Side chains at the interface of a nanobody and DDX59

The starting design is a nanobody modelled against the helicase C-terminal domain of human DDX59, a probable ATP-dependent RNA helicase.

Target sequence: NVRQIILWVEDPAKKKKLFEILNDKKLFKPPVLVFVDCKLGADLLSEAVQKITGLKSISIHSEKSQIERKNILKGLLEGDYEVVVSTGVLGRGLDLISVRLVVNFDMPSSMDEYVHQIGRVGRLGQNGTAITFINNNSKRLFWDIAKRVKPTGSILPPQLLNSP

Starting nanobody: QWQLVESGGGLVQAGGSLRLSCTASGFTISDEIFGWYRQTAGNEREWVAFILDGSLTSYADSVKGRFTISRDNAKNTVYLQMNSLKPEDTAVYYCATVVREGGRSLGYWGQGTPVTVSS

Predicted starting complex, target first:
Amino acid sequence: NVRQIILWVEDPAKKKKLFEILNDKKLFKPPVLVFVDCKLGADLLSEAVQKITGLKSISIHSEKSQIERKNILKGLLEGDYEVVVSTGVLGRGLDLISVRLVVNFDMPSSMDEYVHQIGRVGRLGQNGTAITFINNNSKRLFWDIAKRVKPTGSILPPQLLNSP
Amino acid sequence: QWQLVESGGGLVQAGGSLRLSCTASGFTISDEIFGWYRQTAGNEREWVAFILDGSLTSYADSVKGRFTISRDNAKNTVYLQMNSLKPEDTAVYYCATVVREGGRSLGYWGQGTPVTVSS
């Protein structure tokens, strides 16, 4: 089962919020998978995570070979990396991964992608948390997000609820 | 138009210094992570340094103690001071950042500035 947390975070504040999450003993449970929406963003953010938090962090995206991506994901499960920052489309290699925390740093462009990304937590009977940063840039998905998350009992941001 | 323009590259003797500049136009650099990367022919771009908010910086092991990244928000410019240059530092140097527009993140790269370090 996946606890879905939705946080209202404007784009300039996303980095600070991520670092707060990774330093929060209640929320941070490695292995952690962070989703972003561009390859350069994954590269830059993973370096920032390592420098700021000291956690072992690396990026995954389509410009890395399939062999390299498999080795990184194996390393995440074995503790060589505590945090992996990924673009949203990793393909079949990600299906074998079970993590304790997913952070959608960038909200996916569709609910199908959202469901796929949060599905990386809690597999094989483990409990997990998915935290998603949202703002007005994802307004067209607010109804769908509310419909999916509201039954779980999680508190939704007022900015999302007050949107028509 | 969003642009990053690198300058300051050139030919330098081993042990010498160069200062690279990366000036942004069309957007403000103050809240963005900036990276310097370099690329030699036939190889993938490799990360060199990045700068986050304020003075937080990180460097590849191969350049620690020799290179310094800094930022001047008033001039919308990021710098890479390269000291004690070695022939293996020869590469085209690129600055890069992510700009967030309309719900999308877009990677921006400069055109590159070549650096040659002769022995």

All structures and outcomes here are computed predictions, not measurements. Residues are numbered sequentially along each chain, without an antibody scheme.

The nanobody's Y37, A96, V98 and W109 gather around target L40. In CDR1, I33 lies against target K15 and L44, while CDR2 covers target E47, A48, K51 and I52. In CDR3, R100 forms a salt bridge with target D106, and S105 hydrogen-bonds to target D37. This design is the running best at the outset.

Mutant 1 combines D31G, I33D and S55G and scores level with the start, which is retained. D33 forms a salt bridge with target K15 while still touching L44. However, position 31 loses its backbone hydrogen bond to that lysine, so the changes may offset each other.

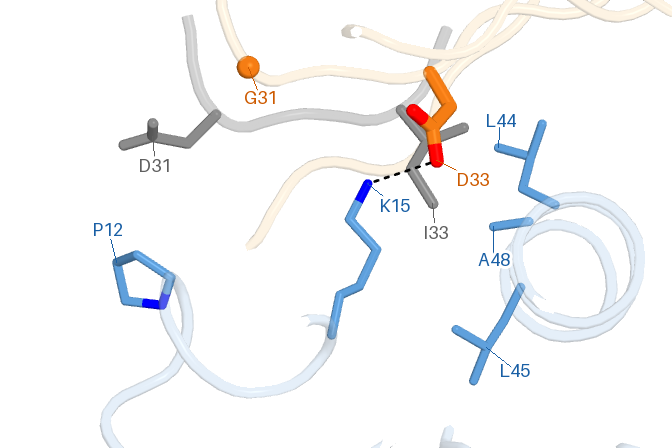
I33D and D31G near target K15 and L44, with old side chains gray, new ones orange and target residues blue. Only one of the repeated predictions is pictured each time, with dashes for its possible hydrogen bonds; a bond that most other predictions lack is treated as absent in the text.

Mutant 2, with D31Q, L52W and G103Y, is expected to make little difference and is set aside. The larger W52 reaches target F19, and Y103 meets target N137 and R140. Position 31 again gives up its hydrogen bond, perhaps cancelling any benefit of the added surface.

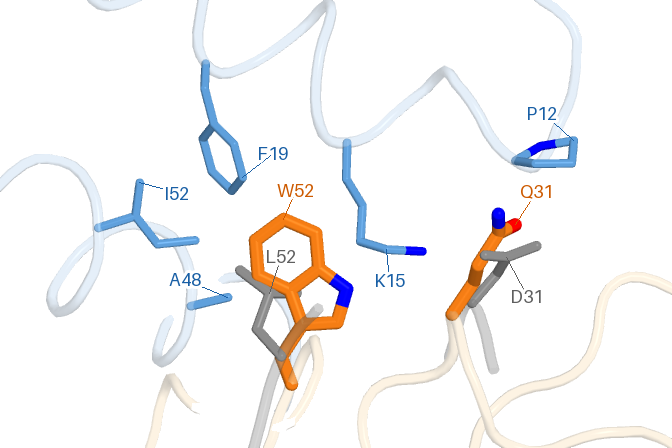
L52W and D31Q near target K15, F19 and I52.

Mutant 3 carries F50M, L56Y and R100G, and the calculation has no preference between it and the start. M50 trades target A48 and K51 for L44, and G100 cannot make the salt bridge to target D106. New hydrogen bonds from binder S58 to target E47 and K51 may compensate.

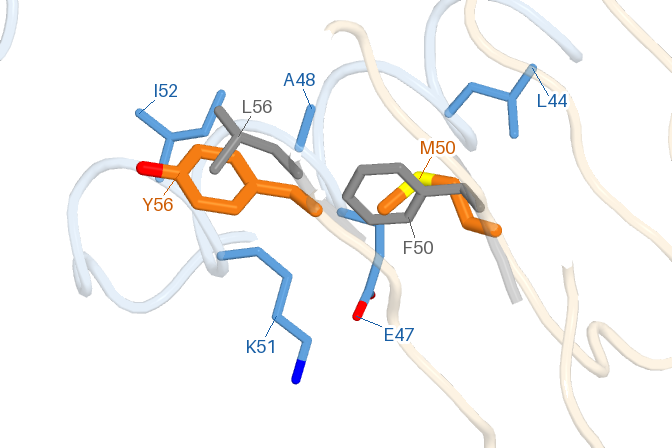
F50M and L56Y beside target L44, E47 and I52.

Mutant 4 joins F50M to L56F and T97L and also ties, leaving the start in place. M50 lies along target L44, E47 and A48, F56 keeps the contact with target I52, and L97 only grazes target L40. These hydrophobic replacements seem to do much the same work as the originals.

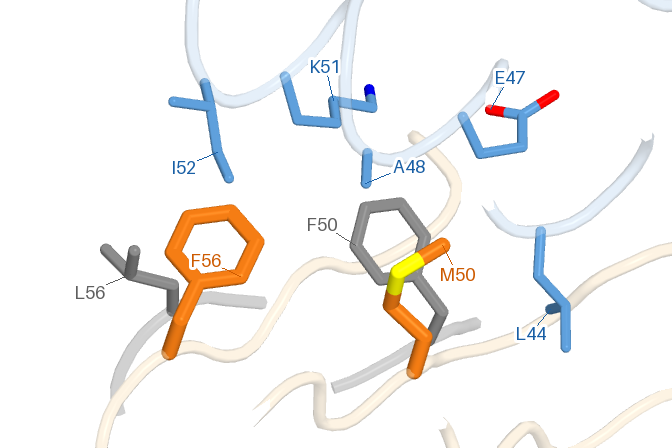
F50M and L56F beside target L44, A48 and I52.

Mutant 5, with I33L, S58Q and G103H, scores below the start and is dropped. Each new side chain has the same partners as the old, so their contacts do not explain the decline. Elsewhere, binder F50 leaves target E47 and binder A96 leaves target L40, which may indicate a poorer fit.

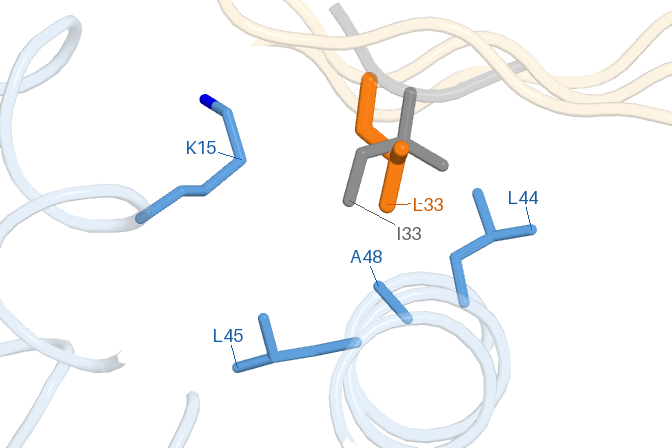
I33L near target K15 and L44.

Mutant 6 introduces I33D, L52F and E101R. It scores far above the start and becomes the running best. Where isoleucine offered target K15 only nonpolar contact, D33 supplies a complementary charge. F52 moves from the leucine's partners, target K15 and I52, to E47 and A48, while R101 just brushes target D11. Binder Y37 also gains a hydrogen bond to target D43. Mutant 1 had that bond and the salt bridge without improving, so the gain probably depends on the mutations that accompany I33D.

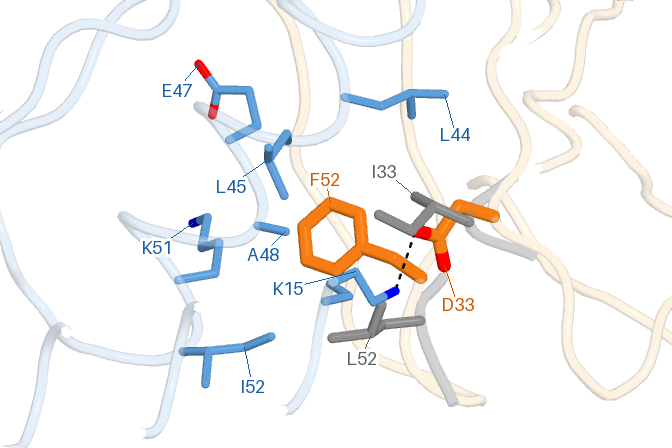
L52F and I33D among target K15, L44, E47 and A48.

In mutant 7, R100S, G103V and Y108L are together expected to hurt, and none is kept. S100 hydrogen-bonds to target D11 but lacks the arginine's contact with target F105. V103 loses the backbone hydrogen bond that glycine made to target D11, and binder V98 comes away from target G41 and L44. CDR3 appears less well seated.

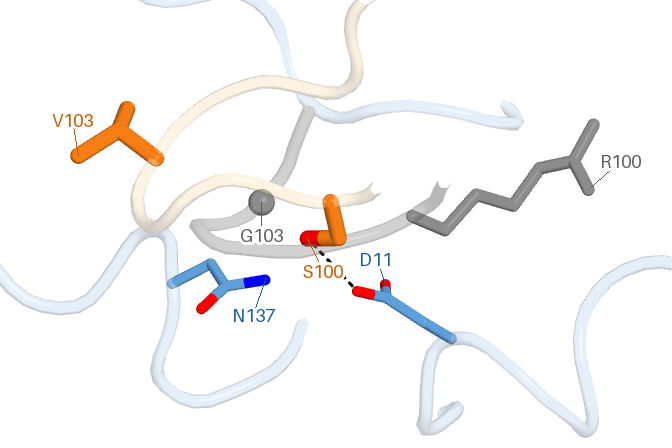
G103V and R100S near target D11 and N137, with the old binder laid onto the new pose.

Mutant 8, carrying S58W, R101Y and Y108L, is strongly disfavored by the calculation and discarded. The small S58 hydrogen-bonds to target E47, whereas W58 loses that bond and rests on target K51 and I52. The nanobody shifts, breaking the bond from its Y37 to target D43. Bulk at 58 is a plausible cause, although the other mutations cannot be excluded.

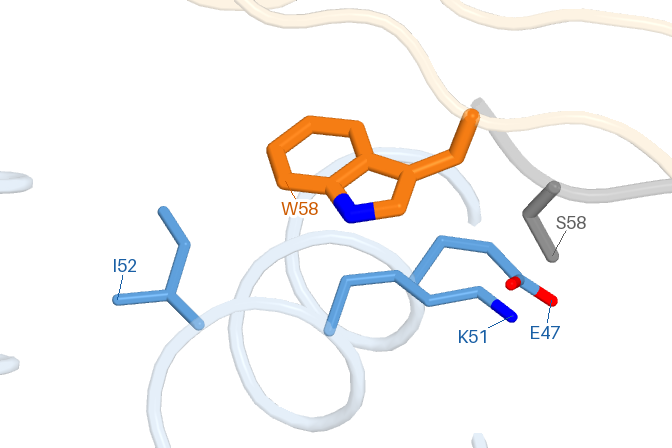
S58W beside target E47, K51 and I52.

Mutant 9 has L56I, S105L and G107E and scores about the same as the running best, which stands. L105 exchanges a hydrogen bond to target D106 for contact with D37 and C38, including a backbone bond to D37. E107 hydrogen-bonds to the backbone of target K39 and L40. Losses elsewhere, such as binder R100 leaving target F105, may balance these gains.

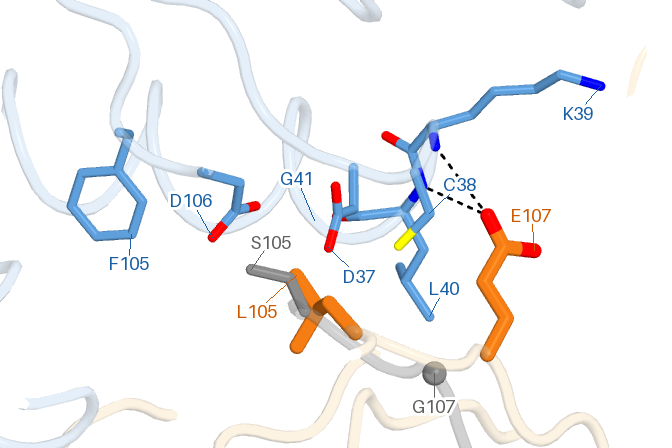
S105L and G107E along target D37, C38, K39 and L40.

Mutant 10, with T57Y, A96F and R100M, is expected neither to help nor to hurt and is not adopted. F96 reaches target L44 as well as L40, while M100 keeps target D11 but loses F105. The nanobody repositions, and its Y37 parts from target L40 and D43. One set of contacts seems to replace another.

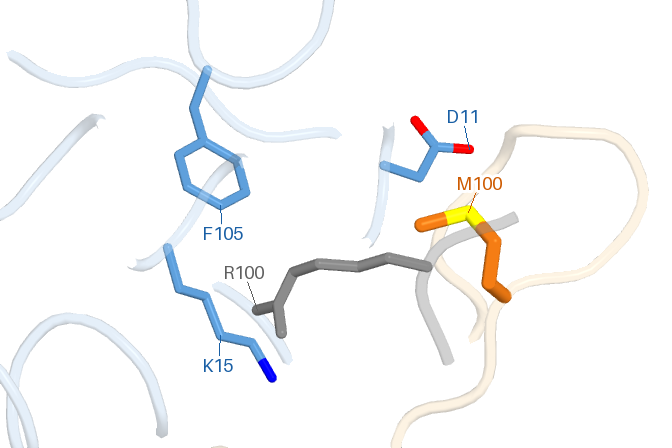
R100M near target D11 and F105.

Mutant 11 brings S55G, R100Y and G107E. It scores above the running best and takes its place. Y100 keeps the arginine's contacts with target D11 and F105 but carries no positive charge, which may suit a patch near target K14 and K15. Unlike glycine, E107 has a side chain to rest on target C38 and L40 and accept hydrogen bonds from the backbone of K39 and L40. G55 makes no lasting contact. Both S55G and G107E appeared in neutral mutants, which points toward Y100 or the combination without isolating either.

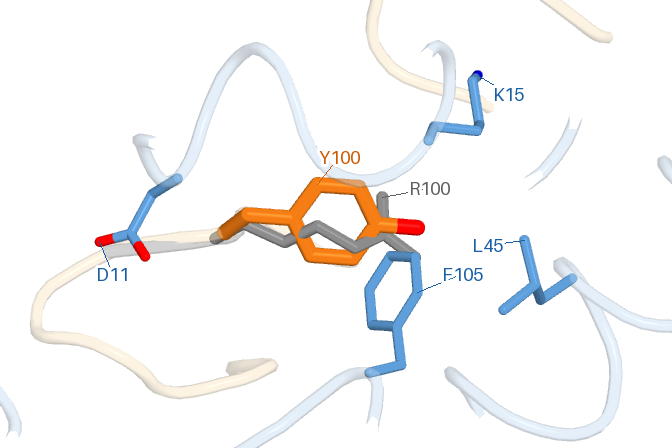
R100Y near target D11, K15 and F105.

With D33Y, F52W and G102Q, mutant 12 scores far below the new running best and is rejected. Y33 still touches target K15 but cannot form a salt bridge. W52 adds a hydrogen bond to the backbone of target L44, and Q102 preserves the backbone bond to target D11. Binder Y37 and S58, however, lose their bonds to target D43 and E47. The missing charge and crowding by two larger side chains may both contribute.

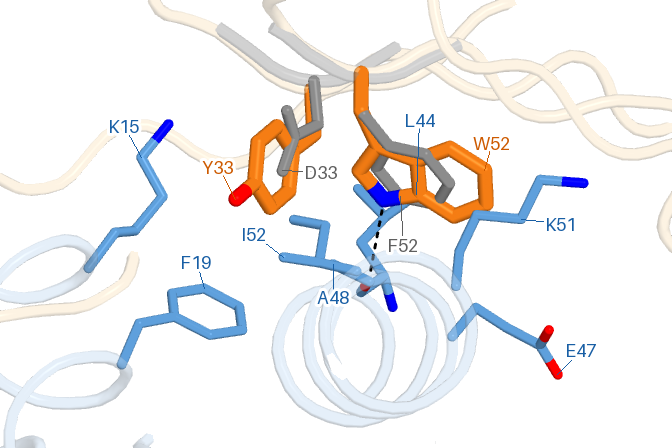
F52W and D33Y among target K15, L44, E47 and A48.

Mutant 13 contains D33F, T97Y and S105I. The calculation strongly disfavors it, and the running best is unchanged. The nanobody cannot be placed reliably, so its new contacts are unknown. Chemically, F33 cannot replace the salt bridge to target K15, and I105 lacks the serine's hydrogen-bonding hydroxyl.

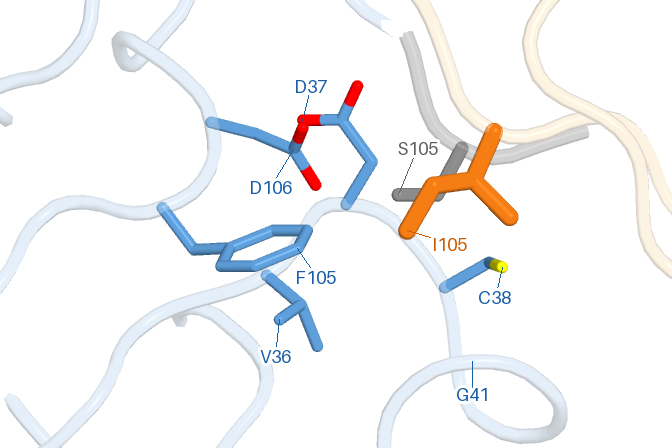
S105I with target D37, C38 and D106.

The mutations of mutant 14, L56E, G102L and S105Y, are expected to hurt considerably and are left behind. Y105 hydrogen-bonds to target D11 and K14 in place of the serine's bonds to D37 and D106. L102 loses the glycine's backbone bond to target D11, and E56 puts a charge against the nonpolar target I52. Either a disturbed CDR3 or that mismatch could outweigh the new bonds.

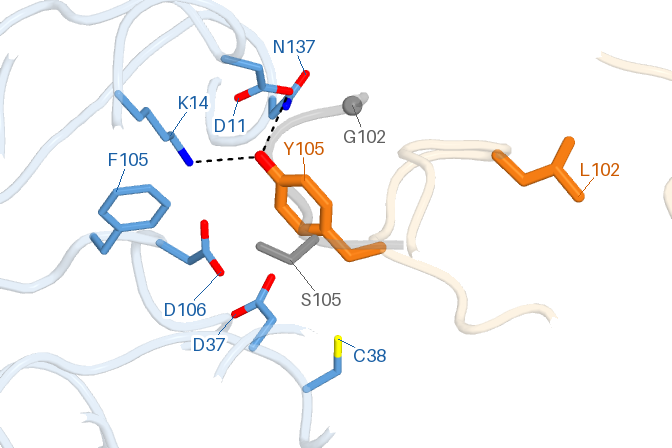
S105Y and G102L near target D11, K14, D37 and D106.

Mutant 15, with V99G, S105L and L106R, scores slightly above the running best and replaces it. L105 keeps the backbone bond to target D37 and adds side-chain contact with D37 and C38. The serine's bond to target D106 is gone, but binder Y100 now supplies one, which may explain why the exchange fares better than in mutant 9. G99 has no stable partner, and R106 only skims target C38.

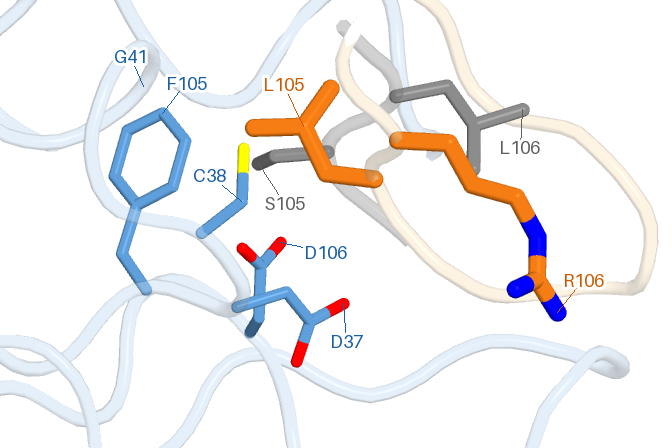
S105L and L106R near target D37, C38 and D106.

Mutant 16 combines F50Y, T57E and E107L. It is heavily disfavored by the calculation and is not kept. No dependable placement emerges, so only the old contacts offer clues. Leucine cannot make the glutamate's hydrogen bonds to the backbone of target K39 and L40, and Y50 adds a hydroxyl to a ring already surrounded by target L40, D43, L44 and E47.

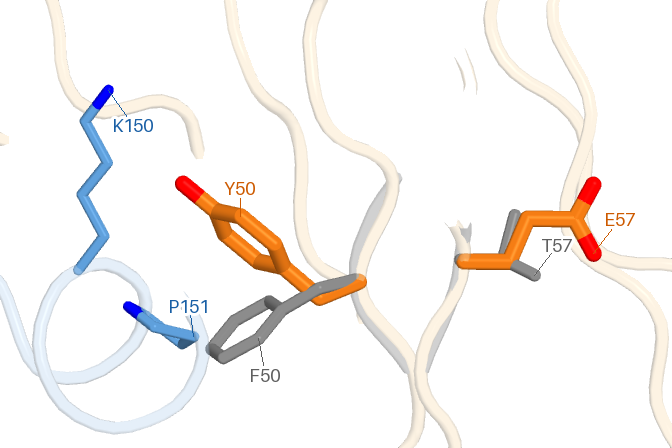
F50Y and T57E, with target K150 and P151 drawn and the old binder laid onto the new pose.

The best design overall is mutant 15, which scores far above the start and has a confidently predicted interface. It carries I33D, L52F, S55G, V99G, R100Y, E101R, S105L, L106R and G107E.

Its sequence: QWQLVESGGGLVQAGGSLRLSCTASGFTISDEDFGWYRQTAGNEREWVAFIFDGGLTSYADSVKGRFTISRDNAKNTVYLQMNSLKPEDTAVYYCATVGYRGGRLREYWGQGTPVTVSS

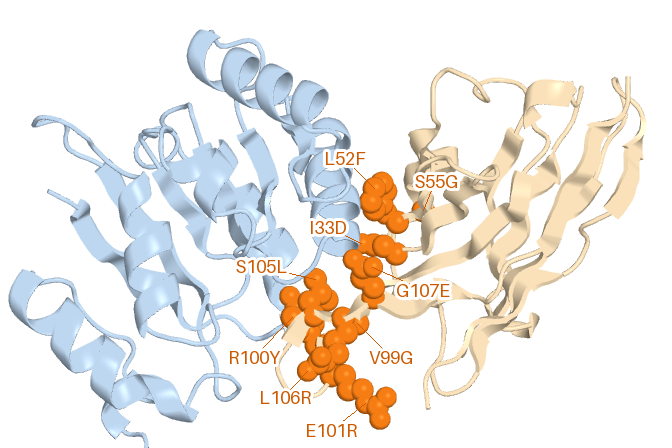
The whole final complex, with the target pale blue, the binder pale orange and side chains that differ from the start as orange spheres.

The predictions favor a binder with a hydrophobic center and well-matched polar groups around it, although no mutation was tested alone. Binder Y37, F50, V98 and W109 enclose target L40, with Y37 also hydrogen-bonding to target D43, and phenylalanine at 52 covers target L44, E47 and A48. Around this center, the favored choices are aspartates at 33 and 53 for target K15, a small hydroxyl at 58 for target E47, and glutamate at 107 for the backbone of target K39 and L40. Tyrosine at 100 suits target D11, K14 and D106. Arginine at 104 pairs with target D37, and leucine or serine fits beside it at 105.

The disfavored combinations suggest avoiding aromatic rings at 33, larger side chains at 58, and loss of the glutamate at 107 once the interface has formed around it. Isoleucine and tyrosine at 105 also call for caution. Extra bulk often adds contacts without improving the prediction, so a larger side chain is most promising where the surrounding salt bridges and hydrogen bonds survive.